The site considered here, on the delta' subunit of Pseudomonas DNA polymerase III, poses a problem of mixed chemistry. A leucine-bearing helix lies among loops that contain prolines and acidic residues, so a binder must cover nonpolar surface without stranding the polar groups beside it.

The target sequence is: MTEAYPWQESLWQQLAGRAQHAHAYLLHGPVGIGKRALAERLMASLLCQRPVNLEACGECKSCLLLKAGSHPDNYLLEPEEADKAIKVDQVRDLVSFVVQTAQLGGRKVVLIEPVEAMNINAANALLKSLEEPSGDTVLLLVSHQSSRLLPTIRSRCVQQACPLPSEALSLQWLAQALPECSEDE

The starting design is an 88-residue minibinder: GLLFELNFSKKLTKKKDNFKAIKKVVEKFKKENPGVDQFIGAKQIKPPKFFKGKPILLQLELVFLNKDGSTTIITVYIAKNSVEVYPN

Co-folded model of the target and the binder:
Amino acid sequence: MTEAYPWQESLWQQLAGRAQHAHAYLLHGPVGIGKRALAERLMASLLCQRPVNLEACGECKSCLLLKAGSHPDNYLLEPEEADKAIKVDQVRDLVSFVVQTAQLGGRKVVLIEPVEAMNINAANALLKSLEEPSGDTVLLLVSHQSSRLLPTIRSRCVQQACPLPSEALSLQWLAQALPECSEDE
Amino acid sequence: GLLFELNFSKKLTKKKDNFKAIKKVVEKFKKENPGVDQFIGAKQIKPPKFFKGKPILLQLELVFLNKDGSTTIITVYIAKNSVEVYPN
């Protein structure tokens, strides 16, 4: 379902295993360490109707809809083009989604990446949703440069610095992940 | 353009040998780029069949964390007896 990032397993267990989820999580750290994959893994677990060992089961209606890209209680917010801003109109549509009743009767999950791509008007529109939780919605904010994010947004989230692999661990992972190139042996 | 090229007498067809070549790329890139702090990840890309007339066995993006907290990505083309490294 997602690529394995073994240095994140402790944080995964901590987040997925919470008895009560925060309204918003801010997952931050440099690009390339698996933050989006962690957020997607958590989103799938939160939307799953019957998680197994904290993981999404892969077979319930929610899991099948998410795999198909058509889950009605999931909202992905990202720039329309790389390096472009997330516009205020996109955030206002998100706010409308947050106030609606979940269509499958469970949670709604919003994923925003990268959250620092919001311009100032978009960021201010998001603040309202962060201050006034509505329904059973969990917001997952992913940041590659959290210093560029408004302090008011950061202060309203459970902030989680995603762990960095050591260079030795990254090389060890790479050594196992490389394919054999079989045609010229 | 090309950052550097490494040439090998031994073929890079086996996992063990292409890993050793990639490790040398990591070491050389860090030595030549003092703003880079550590290697943190890689992504495999489907290679073109040929690049500059050489059959390509493997294409990778290597991700480095810089000392200022930003990242640098380089592209590595592994041919039978050479590795060519480009900025991303």

All structures and effects on binding described here come from computation, and none from measurement. Target residues are labelled as such, and all others belong to the binder.

At the start, the binder's first helix sets F19 and I22 against target L178, while K15 hydrogen-bonds to the nearby backbone and K30 forms a salt bridge with target E167. From the second strand, F39 lies against the target helix. Each round applies its swaps to the best design so far, called the reference.

Round 1 makes N18F in the first helix and Q44D in a loop, and predicted affinity increases. Like the asparagine before it, F18 only grazes the target. D44 gives up the contact with target P179, which I45 takes over. Meanwhile K15 gains a salt bridge to target E180 and I22 reaches target L174, so the benefit may be indirect. Both swaps enter the reference.

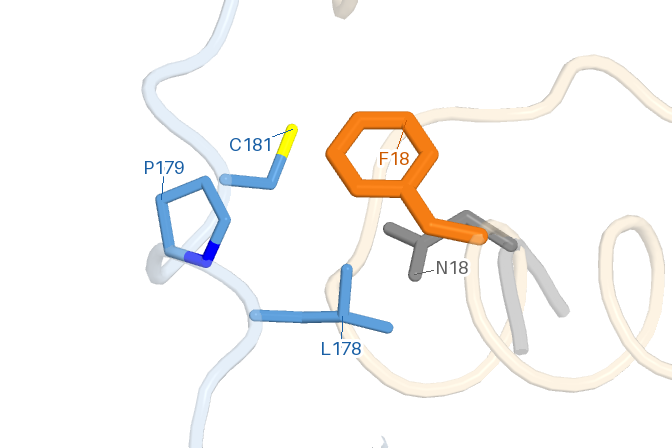
N18F beside target L178, P179 and C181, with the old side chain gray, the new one orange and target residues blue. These views use one predicted model apiece and draw its polar contacts as dashes; the text counts only contacts that most of the models share.

Round 2 combines F39V, I45M and L65S, and predicted binding is reduced. V39 still hydrogen-bonds through its backbone but no longer packs against target S170 and L174, suggesting that valine is too small to replace the ring. Loop residue 45 shifts from target P179 to A177 and L178, and third-strand residue 65 loses a marginal contact. The reference stands.

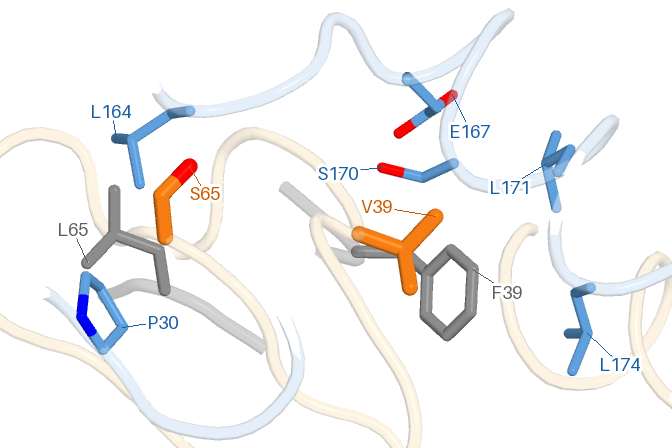
F39V and L65S with target P30, E167, L171 and L174.

With K15I, F19Y and L65V in round 3, computed binding goes down sharply. The variant has no reliable placement on the target and is discarded. Isoleucine cannot supply the hydrogen bonds and salt bridge of K15, a plausible cause, although tyrosine also adds a hydroxyl where F19 meets nonpolar target L171, A175 and L178.

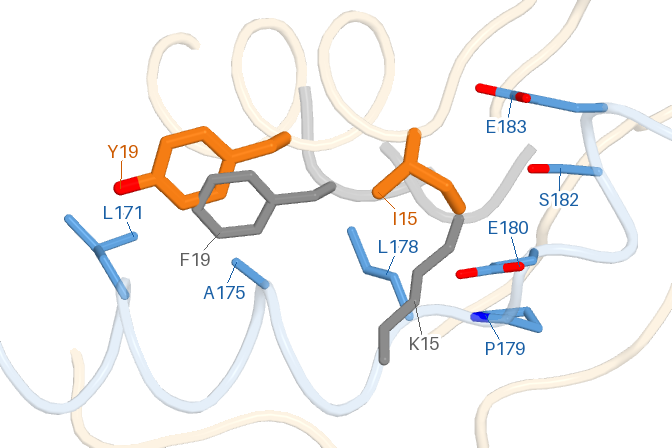
K15I and F19Y with target L171, A175, L178 and E180.

Round 4 pairs K15W with L60V, and the result is expected to be a much weaker binder. Its bound arrangement is again uncertain, and neither swap is kept. L60, in the third strand, only brushes target L174 and L178, so suspicion falls on losing the lysine's charge beside target E180.

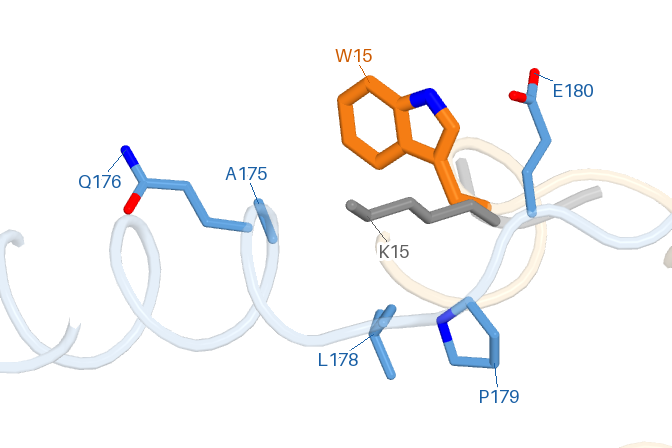
K15W beside target Q176, L178 and E180.

F39I and I40K follow in round 5, and predicted affinity decreases steeply. In the reference, these strand residues hydrogen-bond through their backbones to target E167 and S170, and I40 rests on target P30 and I33. Removing the ring while bringing a charge to that nonpolar patch may unseat the strand, but no dependable complex shows this. The pair is dropped.

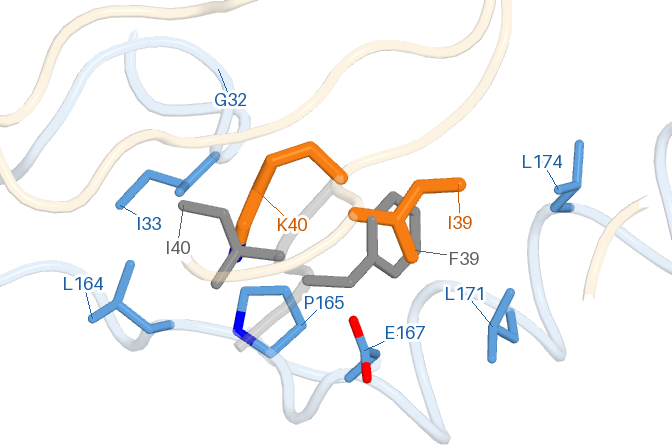
F39I and I40K with target I33, E167, L171 and L174.

Round 6 introduces F19R, A42R and F50S, and predicted binding is improved. Where alanine hardly reaches target W173 and L174, R42 in the second strand packs against both and forms a backbone hydrogen bond with target G32. Arginine's long side chain can cover hydrophobic surface while leaving its charge exposed, which may explain the gain. F18 also settles onto target L178. Of the old ring's contacts, R19 retains only target A175, and loop position 50 stays off the interface. All three swaps are carried forward.

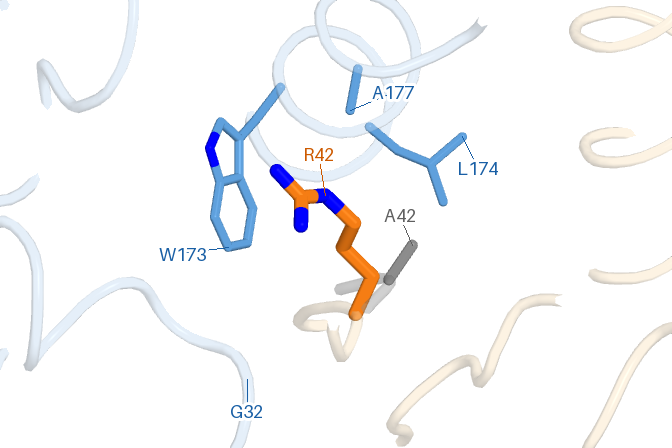
A42R among target G32, W173, L174 and A177.

In round 7, K30R and I73F send computed binding far down, and both are rejected. Arginine preserves the charge that pairs with target E167, and I73, in the fourth strand, merely skims target V31. With no trustworthy model of the complex, the contacts leave this loss unexplained.

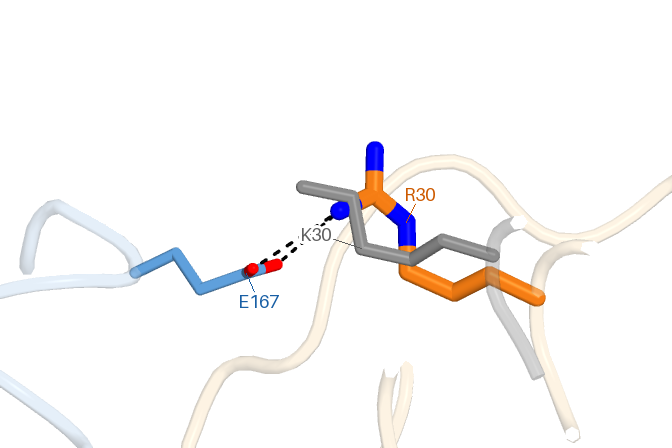
K30R next to target E167.

Round 8 tests K15E, R19K and I40M, and predicted binding is greatly reduced. The variant cannot be placed with confidence and is set aside. Reversing the charge at position 15 would turn attraction to target E180 into repulsion, though the milder swaps, facing target A175, P30 and I33, may contribute.

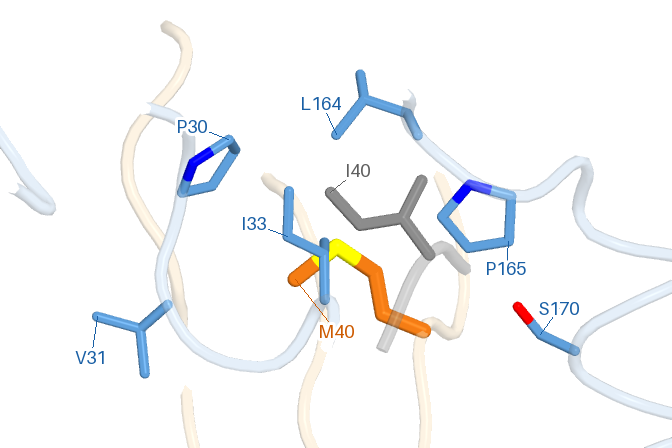
I40M with target P30, I33 and S170.

G41L and R42A make up round 9, where predicted affinity decreases markedly. In the second strand, L41 finds new packing on target Y5, W7 and I33, but A42 loses target W173 and the hydrogen bond to target G32. The added hydrophobic contact apparently fails to compensate, or itself displaces the strand. The reference is retained.

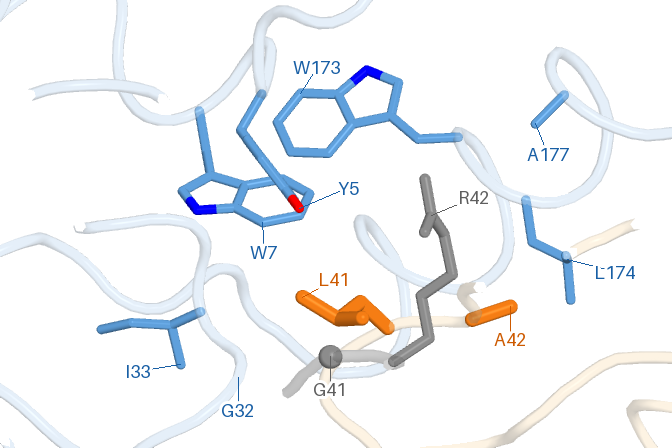
G41L and R42A with target Y5, W7, I33 and W173.

Round 10 brings I22Y and K80G, giving what is expected to be a far weaker binder, and neither is adopted. Tyrosine may be too large for the space I22 fills against target L174 and L178, while glycine removes a loop's salt bridge to target D184. No reliable structure distinguishes these explanations.

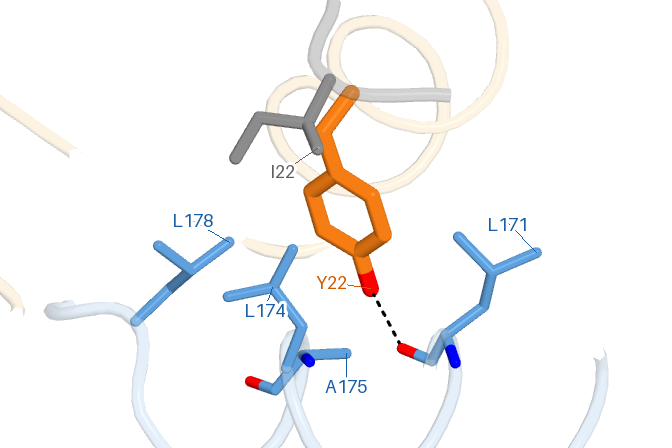
I22Y against target L171, L174, A175 and L178.

Round 11 applies Q38E and P47K, and computed binding goes up. In the loop, K47 packs against target P179, where the proline has no lasting contact. E38, in the second strand, gives up a hydrogen bond to the backbone of target P165, but neighbouring F39 gains one to target S170. Either gain could account for the result, and this design becomes the reference.

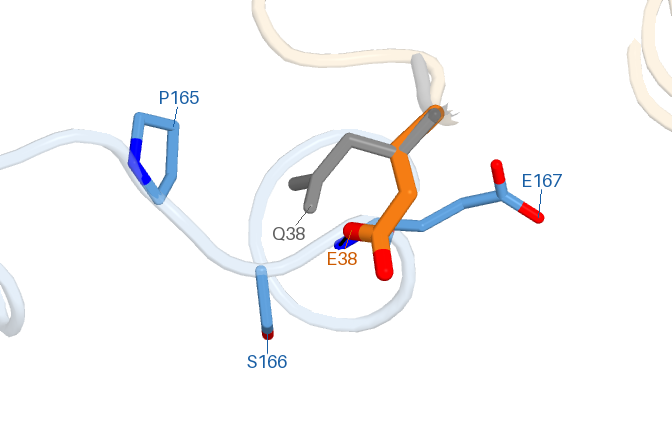
Q38E beside target P165, S166 and E167.

After L12S and T13H in round 12, predicted binding is reduced. The loop's contacts offer little explanation: position 12 has no steady partner, and H13 preserves the backbone hydrogen bond to target S182. Farther away, the bond from F39 to target S170 disappears. Neither swap is retained.

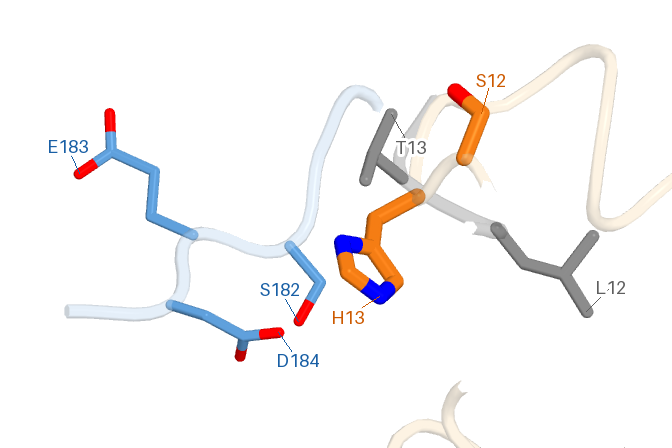
L12S and T13H near target S182, E183 and D184.

Round 13 revisits G41L and R42A with S82T added, and predicted affinity decreases greatly. L41 again meets target Y5, W7 and I33. A42 gains a backbone hydrogen bond to target Y5 but loses target G32 and W173, along with the salt bridge that R42 now makes to target E3. Position 82, in the fifth strand, has no steady contact, which points to the repeated pair. The reference holds.

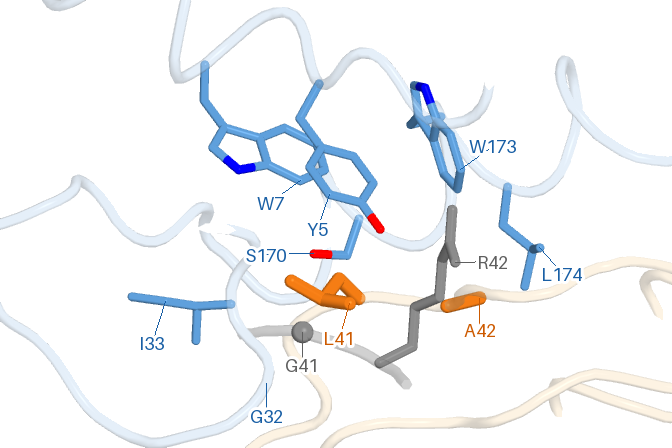
R42A and G41L with target Y5, W7, G32 and W173.

For I45A with I73F in round 14, computed binding goes down heavily, and the variant is dropped without a credible bound structure. Shortening I45 probably removes its packing on target A177. I73F has now accompanied two large losses, so a ring may fit poorly near target V31 or within the binder's own fold.

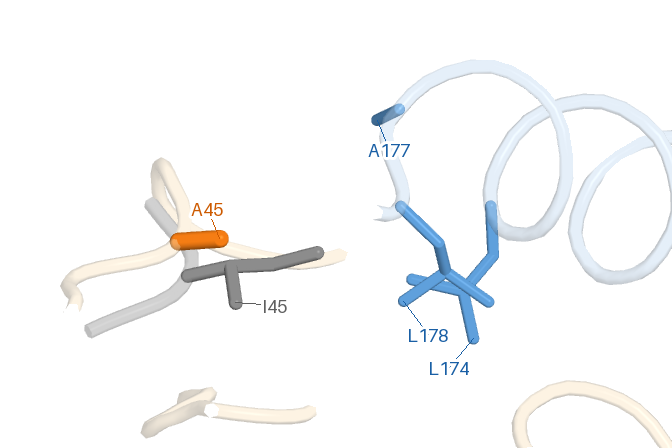
I45A near target L174, A177 and L178.

Round 15 joins I40M, R42W and I45Y, and predicted binding is severely reduced. Tryptophan cannot replace the salt bridge to target E3, and the other swaps reshape side chains resting on target P30 and A177. The geometry is too uncertain to apportion blame, and none is kept.

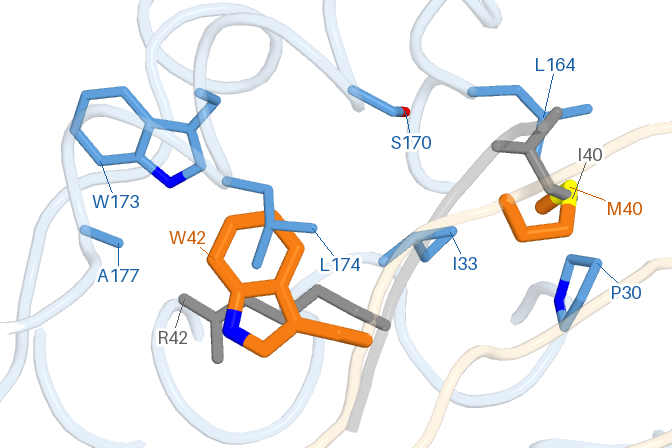
I40M and R42W with target P30, I33, W173 and L174.

The round 16 variant, carrying E38D, R42A and A79G, is expected to be a much weaker binder. It has no well-defined placement and is discarded. Since E38 touches the target only lightly and loop residue A79 has no steady contact, losing the arginine is the likeliest cause.

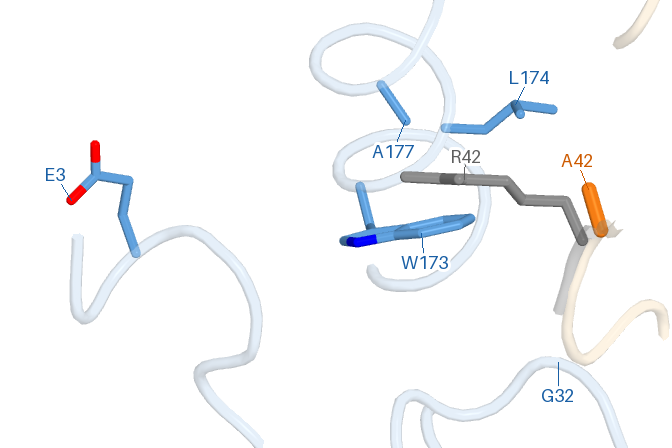
R42A with target E3, G32, W173 and L174.

Round 17 makes E38R and L62F, and predicted affinity decreases sharply. Yet R38 hydrogen-bonds to the backbone of target P165 and lies against target E167, while F62, in the third strand, packs against target L174. F39 loses its bond to target S170, but the contacts hardly explain so large a drop. The reference stays.

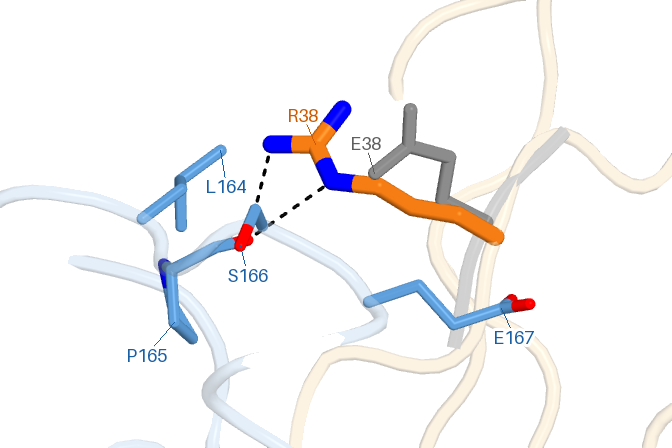
E38R beside target P165, S166 and E167.

With K30E and R42N in round 18, computed binding goes far down. E30 puts a negative charge beside target E167 in place of a salt bridge. N42 keeps the backbone bond to target G32 but no longer reaches target E3 or W173. Losing both charge pairs probably matters, and the swaps are rejected.

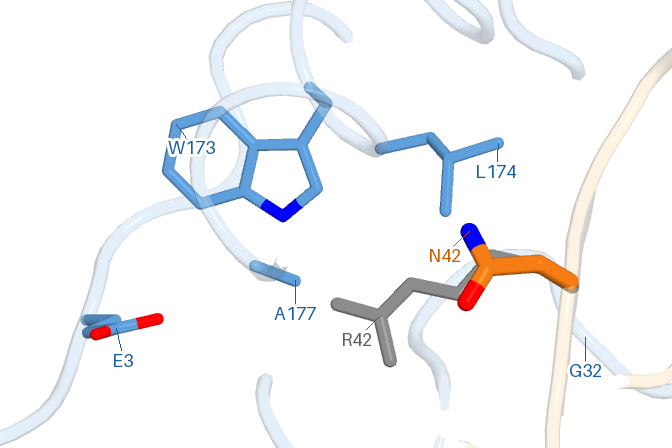
R42N with target E3, G32, W173 and L174.

The best design overall is therefore that of round 11, with predicted binding greatly improved over the start. It carries N18F, F19R, Q38E, A42R, Q44D, P47K and F50S.

Its sequence is: GLLFELNFSKKLTKKKDFRKAIKKVVEKFKKENPGVDEFIGRKDIKKPKSFKGKPILLQLELVFLNKDGSTTIITVYIAKNSVEVYPN

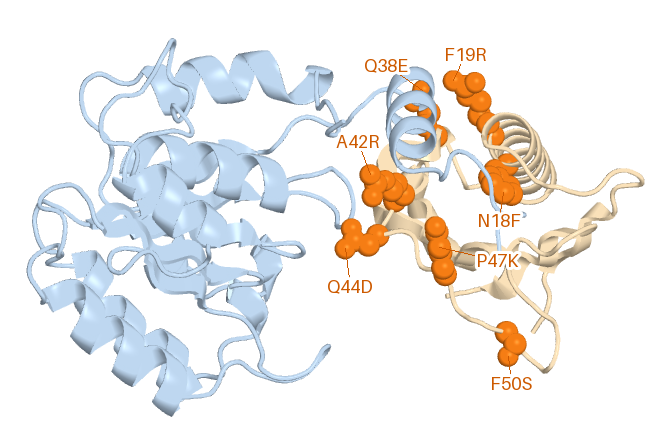
The final complex, with the target pale blue, the binder pale orange and side chains that differ from the start as orange spheres.

Because every round changes several residues, preferences at single positions remain inferences. The predictions favor a hydrophobic centre, with aromatic F39 and F18 and aliphatic I22 covering target L171, L174 and L178, and I40 resting on target P30. Around it they favor positive side chains facing acids: K15 at target E180, K30 at target E167, and R42 at target E3, where its length also lets it cover target W173. Backbone hydrogen bonds tie the second strand to target G32, E167 and S170, while I45 and K47 extend the packing to target A177 and P179.

The predictions disfavor removing or reversing those positive charges, trading the ring at 39 for a branched side chain, and replacing I40 with lysine or methionine. Added bulk at 22, 41, 62 or 73 is also best avoided, since it accompanies large predicted losses even where it creates new contacts.